The starting design is a 117-residue nanobody modelled against an IS110 family transposase from Xanthomonadaceae, possibly a single domain of it. It lays its CDR loops and one framework face across two helical stretches of the target.

Target: MTAAGIDIGKAALDVVIDGAAGVARFANTPVGIGKLIGRLKGVADARVVVEATGGHEEALLDACCDAGIWIARVNPRQARDFARATGELAKTDRIDAHVLCLLSRLLAGRLRRYRAPVPWQRELRGWLRRRDQVVTTLQAQKQQMAMAPAVIGKLMARARLCAASARMNC

Starting nanobody: QLQLVESGGGLVQAGGSLRLSCTASGSDYAEGWFRQGPGKEREFVASIGWDDGTTYYVDSVKGRFTISRDNAKNTLYLQMNSLKSEDTAVYYCAAVEQTGDSFRFHWGKGTRVTVSS

A model of the two together, with the target as the first chain:
């Protein structure tokens, strides 16, 4: 089994694979993720660790799971606790792919493998996210519209319809 | 409280062998070994998965060092063979206590290994 860590940014994926030299960079896009998965499949039984990054990790997590690649997500507190305890924060100011690879070497056996939600659960996740976005937008607009309650009710009813009609692509 | 007791360090000639031990006194297990050489940063040496027994080694020790665990004694071992002068370091065992959604690390005091030419 081979440890790996991936530092996930909005636009880029920085990858460290145990036994390989240096850091490899891929775009955080469907094409870049596809290339990264190809690289990971060339490695014997990869054990990949990523840090939760506010949703930028979800595409990679789902793609790795669908490709049969072992991947685990740690929360930011876990990653920071690990980096502090091992002295890695003294070497770098932040959690990077090297730290996450070391986390895989030491702790992969304690981590739960990421399981991608089934298609209907992914669809529900997308609908709930859209509903929350629409409701938040409607509440922010309420203050600009000193209008009768009927106008507010109409906007909120439309937000509910948008959330209910939302579909998760599978 | 989890405590780690390390032993087995010492002075040895190049090409020789040592066996390090780390006994954990709590209900958790030691995860692996780190070392810090003179003027160097602390580095990972070896780990063993507590549930599946998967082992990892830094490249510089692969084929020479063997990590193992005795669950009955709650003891982690590092068998060091074909020792080289660059293996001279203070060796630390590490244990992790998982509490909810955080990790708490425990370290031994370290045991010194000196490899003479």
């Amino acid at each position: 089994m081979t440890a790996a860590g991936i530092d996930i940014g909005k636009a880029a994926l920085d990858v460290v694979i145990d036994g390989a030299a240096g850091v490899a960079r891929f775009a955080n896009t469907p094409v870049g993720i596809g290339k990264l998965i190809g690289r990971l499949k060339g490695v014997a039984d990869a054990r990949v660790v990523v840090e939760a990054t506010g949703g930028h990790e979800e595409a990679l997590l789902d793609a790795c799971c669908d490709a049969g690649i072992w991947i685990a997500r740690v929360n930011p507190r876990q990653a920071r606790d690990f980096a502090r305890a091992t002295g890695e924060l003294a070497k770098t100011d932040r959690i990077d792919a090297h730290v996450l690879c070391l986390l895989s070497r030491l702790l992969a056996g304690r981590l739960r493998r990421y399981r991608a939600p089934v298609p209907w659960q992914r669809e529900l996740r997308g609908w709930l996210r859209r509903r929350d976005q629409v409701v938040t937008t409607l509440q922010a607009q309420k203050q600009q519209m000193a209008m009768a309650p009927a106008v507010i009710g109409k906007l909120m009813a439309r937000a509910r319809l948008c959330a209910a009609s939302a579909r998760m692509n599978c | 409280q989890l405590q780690l007791v390390e032993s087995g360090g010492g002075l040895v000639q190049a090409g020789g062998s040592l066996r390090l031990s780390c006994t954990a006194s709590g209900s958790d297990y030691a995860e692996g070994w780190f070392r810090q050489g003179p003027g160097k940063e602390r580095e990972f040496v070896a780990s063993i998965g507590w549930d599946d027994g998967t082992t990892y080694y830094v490249d510089s020790v692969k084929g020479r060092f063997t990590i193992s665990r005795d669950n009955a004694k709650n003891t982690l071992y590092l068998q060091m063979n074909s020792l080289k002068s660059e293996d001279t370091a203070v060796y630390y065992c590490a244990a992790v206590e998982q509490t909810g959604d955080s990790f708490r690390f425990h370290w031994g005091k370290g045991t010194r290994v000196t490899v003479s030419s």

Numbering runs sequentially along each chain, with no antibody scheme. Binder F34, F44, V96, F103, F105 and W107 cover a largely hydrophobic patch that includes target F82, A85, T86, L102, L106 and L107. At the edges, binder D28 and E31 form salt bridges with target R110, and binder Y56 lies against the target's N-terminus and R105. All structures and outcomes here are computed predictions that no experiment has verified.

Under D51H/F103N, the first step, predicted binding is far worse, so the parent sequence stays. Binder D51 in CDR2 touched target G109, and F103 in CDR3 rested on Q78 and L107. The variant cannot be placed reliably. Putting a small polar amide beside a leucine is a plausible cost, but the two substitutions cannot be separated.

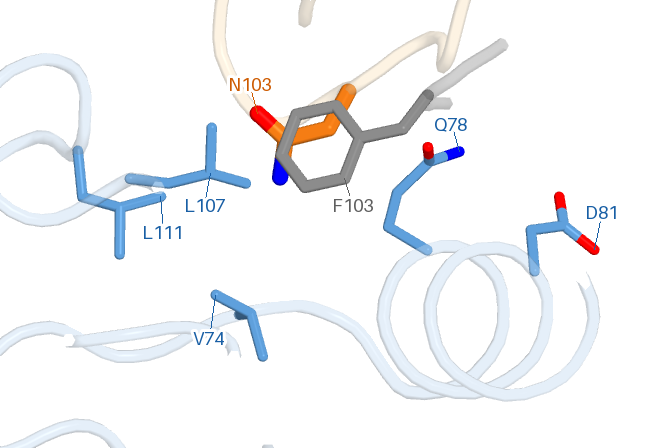
Binder F103N near target Q78, D81 and L107, with the old side chain gray, the new one orange and target residues blue. Each close-up shows one of several predicted models, with close polar atoms joined by dashes; the text counts only contacts that most of the models share.

Swap in G32H/D51Y/S102Y and the nanobody is predicted to be a much weaker binder, with no dependable docking. Binder G32 had no steady contact, D51 met target G109, and S102 only grazed R77 and D81. Three added rings may crowd the interface or distort the loops.

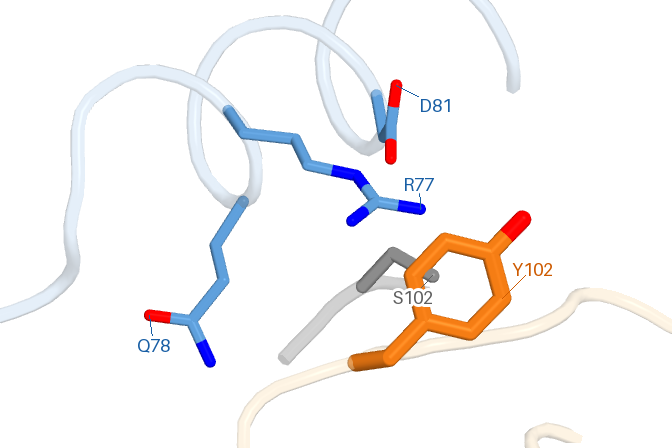
Binder S102Y beside target R77, Q78 and D81.

The F105V variant, modelled with the target, also seems far weaker. Binder F105 spanned target F82, A85, T86 and L106, bridging both helical stretches, and without it no clear binding mode emerges. In this parent sequence, the shorter valine probably leaves that surface poorly covered.

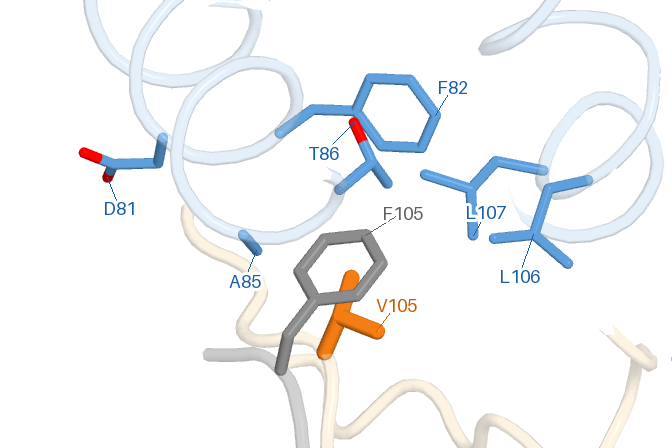
Binder F105V among target F82, A85, T86 and L106.

Under Y56D/Q98E/F103Y, computed binding is far worse and the placement uncertain. Binder Y56 covered target M1, T2, A3 and R105, Q98 skimmed R110, and F103 met Q78 and L107. Aspartate gives up a broad packing surface, though the new charge at 98 or hydroxyl at 103 could also matter.

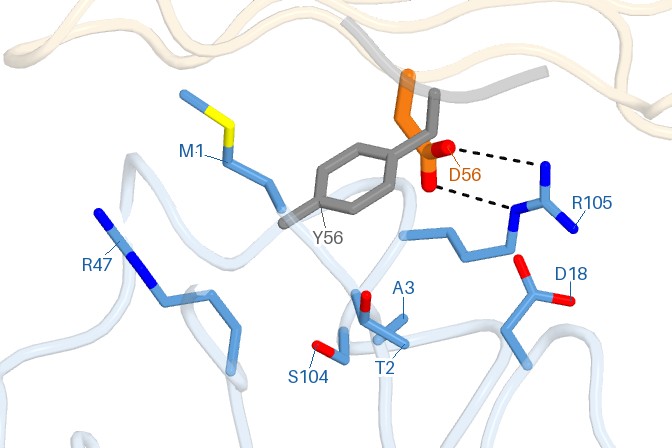
Binder Y56D near target M1, T2, A3 and R105.

Swap in Q98M and the nanobody ends up a stronger binder in the model, giving a new parent sequence. Where the CDR3 glutamine hardly reached target R110, methionine lies against it, plausibly because its flexible nonpolar chain suits the arginine's aliphatic stem. Binder F103 also gains contact with target L103 and a backbone hydrogen bond to D81.

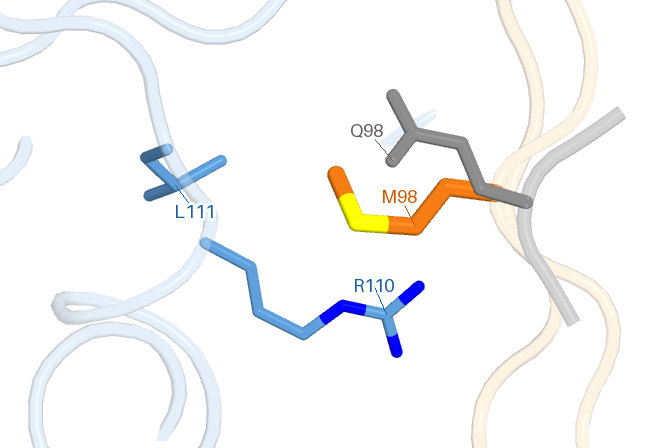
Binder Q98M beside target R110 and L111.

The D101A variant is predicted to bind much as the parent sequence does, and is not kept. Both residues hydrogen-bond to target N75 through the backbone, which may be why the side chain is dispensable here.

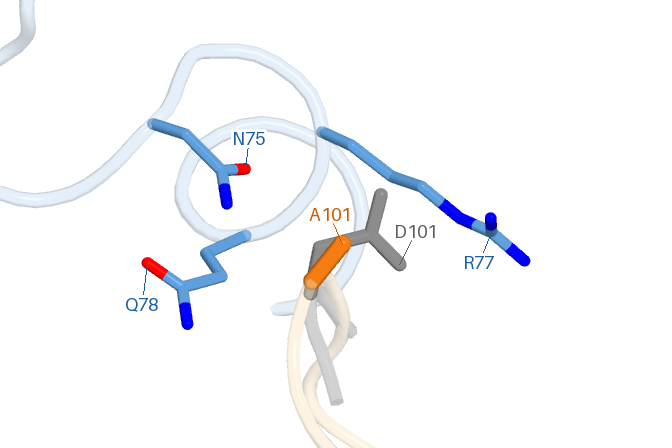
Binder D101A near target N75, R77 and Q78.

Under Y56L/V96L, binding is expected to be far worse, and the complex is no longer well defined. Binder Y56 lay on target T2, A3 and R105, while V96 touched L107 and made a backbone hydrogen bond to R110. Leucine may be the wrong shape at either site, lacking the flat ring of one and exceeding the size of the other.

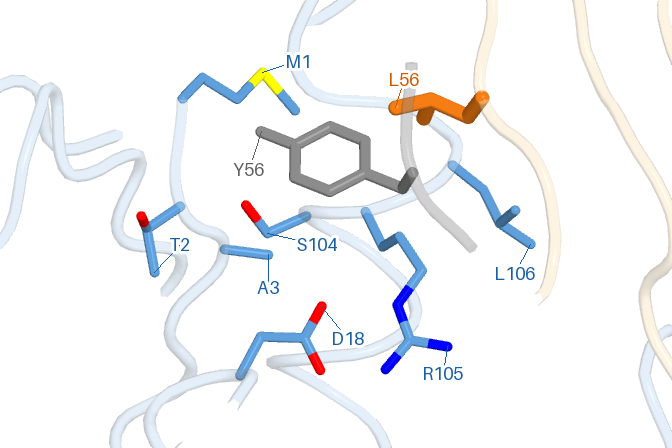
Binder Y56L near target T2, A3 and R105.

Swap in M98L/F105V and the prediction is a much weaker binder with no settled position. Binder M98 had lain on target R110, and F105 on F82, A85, T86 and L106. F105V was already damaging alone, so this step says little about leucine at 98.

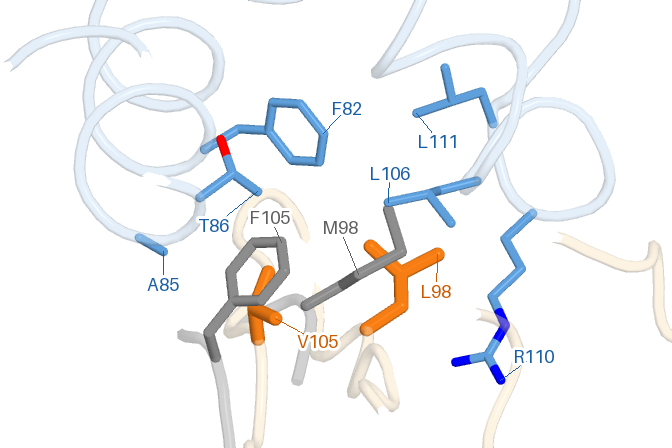
Binder F105V and M98L with target F82, A85, L106 and R110.

The T54I/F103I variant appears stronger when modelled, and becomes the parent sequence. Binder I54 in CDR2 still touches target M1, now with a wholly nonpolar side chain. I103 keeps target Q78, L107 and the backbone bond to D81, but loses L103. Elsewhere, binder F44 gains target L106, M98 gains L107 and Y56 hydrogen-bonds to R47, while binder E31 and S102 lose some packing. The benefit may come from this resettling, and neither substitution can be credited alone.

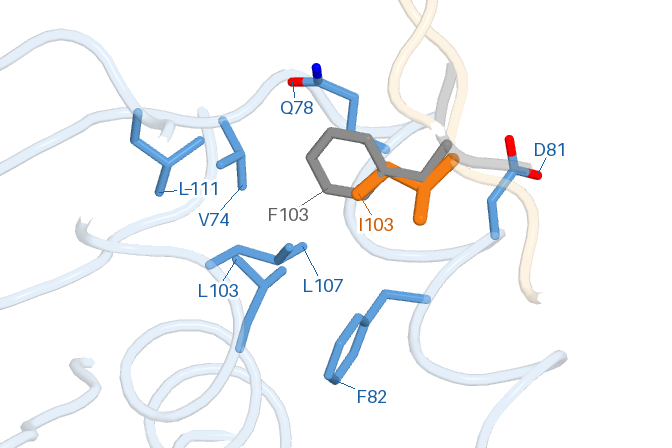
Binder F103I among target Q78, D81, L103 and L107.

Under Y56H/G100N, predicted binding is worse. Binder H56 keeps only target R105, losing the N-terminal residues and the hydrogen bond to R47. N100 adds backbone bonds to target N75 and Q78, where glycine had only brushed Q78. These apparently do not repay the losses, which include binder D52's salt bridge to target R47 and M98's contact with L107.

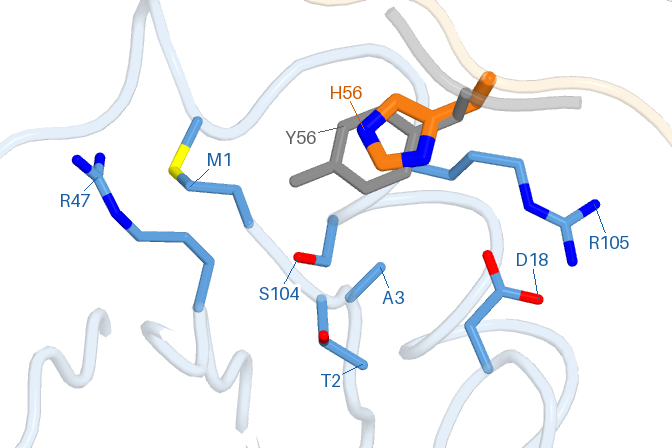
Binder Y56H near target M1, T2, A3, R47 and R105.

Swap in I54V and the nanobody is predicted to bind about like the parent sequence, which keeps I54. Either side chain reaches target M1, so the extra carbon seems to matter little.

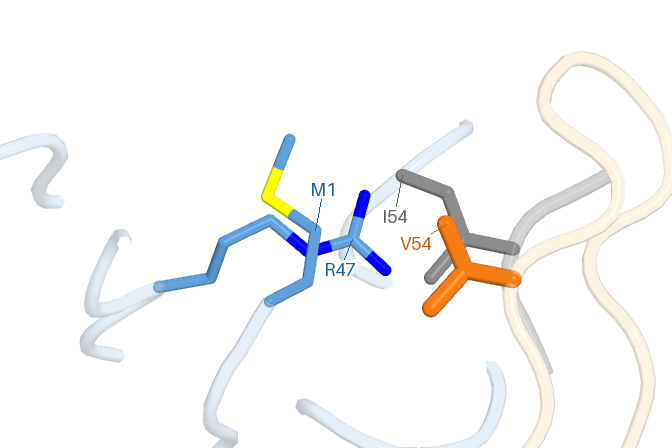
Binder I54V beside target M1 and R47.

The I54W/G100N/D101H variant looks weaker in the modelled complex. Binder W54 still meets target M1 and N100 gains a backbone bond to N75, but H101 only skims N75, where aspartate had packed. Again, binder D52 and Y56 lose their bonds to target R47, and M98 leaves L107. Both steps containing G100N share these losses, hinting that it shifts the binder, although it is never tested alone.

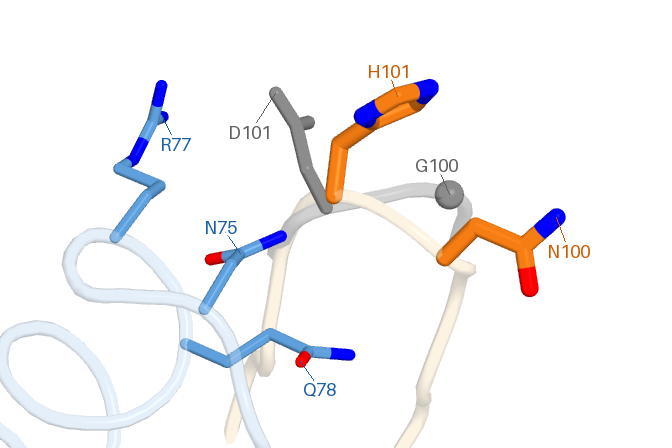
Binder D101H and G100N near target N75, R77 and Q78.

Under S47K/M98G/G100K, computed binding is far worse, with no trustworthy arrangement. Binder S47 hydrogen-bonded to the backbone of target R105 and touched L106, M98 covered L107 and R110, and G100 lay just by Q78. Glycine removes the methionine's packing surface, and the lysines probably fit poorly on this arginine-rich site.

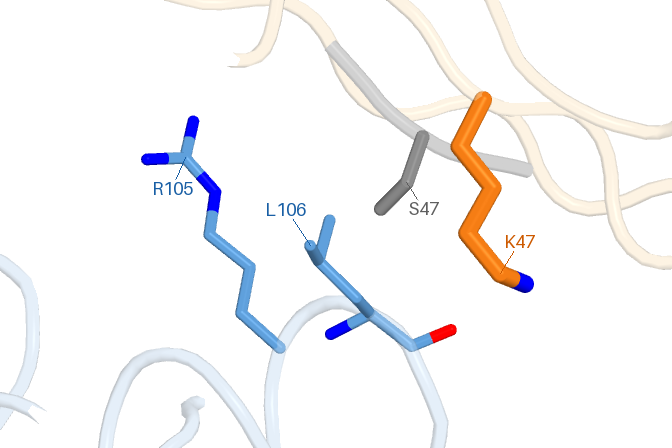
Binder S47K beside target R105 and L106.

Swap in S47G/V96A/D101A and the model gives a far weaker binder that it cannot dock with confidence. The substitutions trim side chains that met target R105 and L106, L107, and N75, respectively. D101A was tolerated in an earlier parent sequence, so suspicion falls on the lost serine hydroxyl and valine methyls.

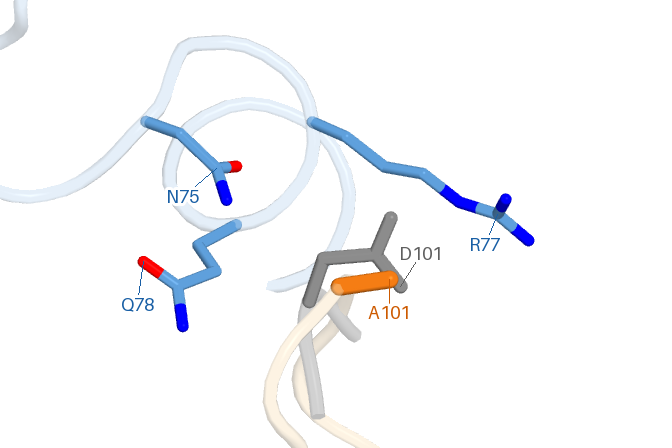
Binder D101A with target N75, R77 and Q78.

The E31M/W50P/F105V variant is a stronger binder by prediction, and is carried forward. Binder M31 gives up the salt bridge to target R110 and only brushes L106. However, P50 rests against R110, which tryptophan scarcely reached, and binder D28 and D51 both gain salt bridges to it. V105 keeps target F82 and A85 but loses T86 and L106. F105V was very costly earlier, so the rearrangement around R110 may compensate for it, though the contacts do not establish how.

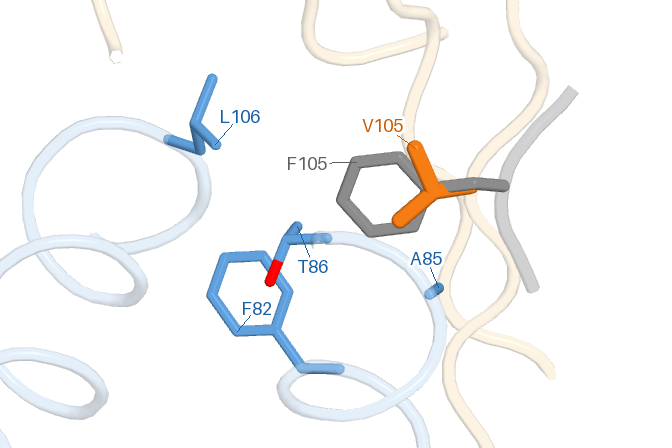
Binder F105V with target F82, A85, T86 and L106.

This last variant, E31M/W50P/T54I/Q98M/F103I/F105V relative to the start, is the best overall. It has a confidently modelled interface and is predicted to bind far better than the starting design.

Final nanobody: QLQLVESGGGLVQAGGSLRLSCTASGSDYAMGWFRQGPGKEREFVASIGPDDGITYYVDSVKGRFTISRDNAKNTLYLQMNSLKSEDTAVYYCAAVEMTGDSIRVHWGKGTRVTVSS

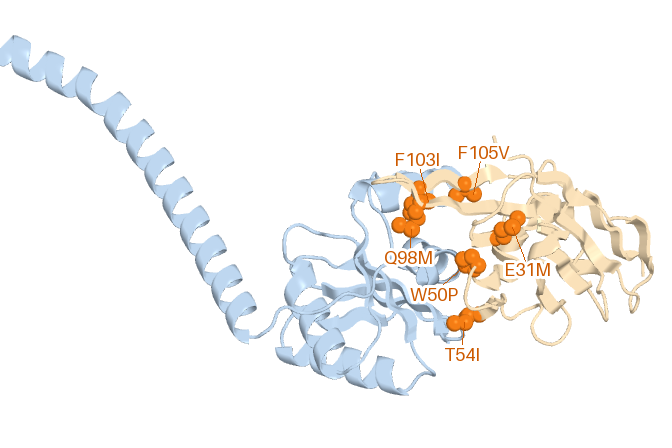
The whole final complex, with the target pale blue, the binder pale orange and side chains that differ from the start as orange spheres.

The predictions favor a nonpolar center, with binder F34, F44, V96, M98, I103, V105 and W107 covering the target helices around F82, A85, L102, L106 and L107. Methionine at 98 is the one improvement isolated by a single substitution. Position 103 need not be aromatic, while valine at 105 succeeds only in the company of E31M/W50P. At the rim, the favored design pairs acids with target arginines: D28 and D51 with R110, alongside the packing of P50, and D52 with R47. It also keeps tyrosine at binder position 56 over the target's N-terminus, serine at 47 for its hydrogen bond, and isoleucine or valine at 54.

The predictions disfavor replacing binder Y56 or S47, resizing V96, putting a polar group at 103 and adding a side chain at G100, although each of these warnings rests on steps with several substitutions.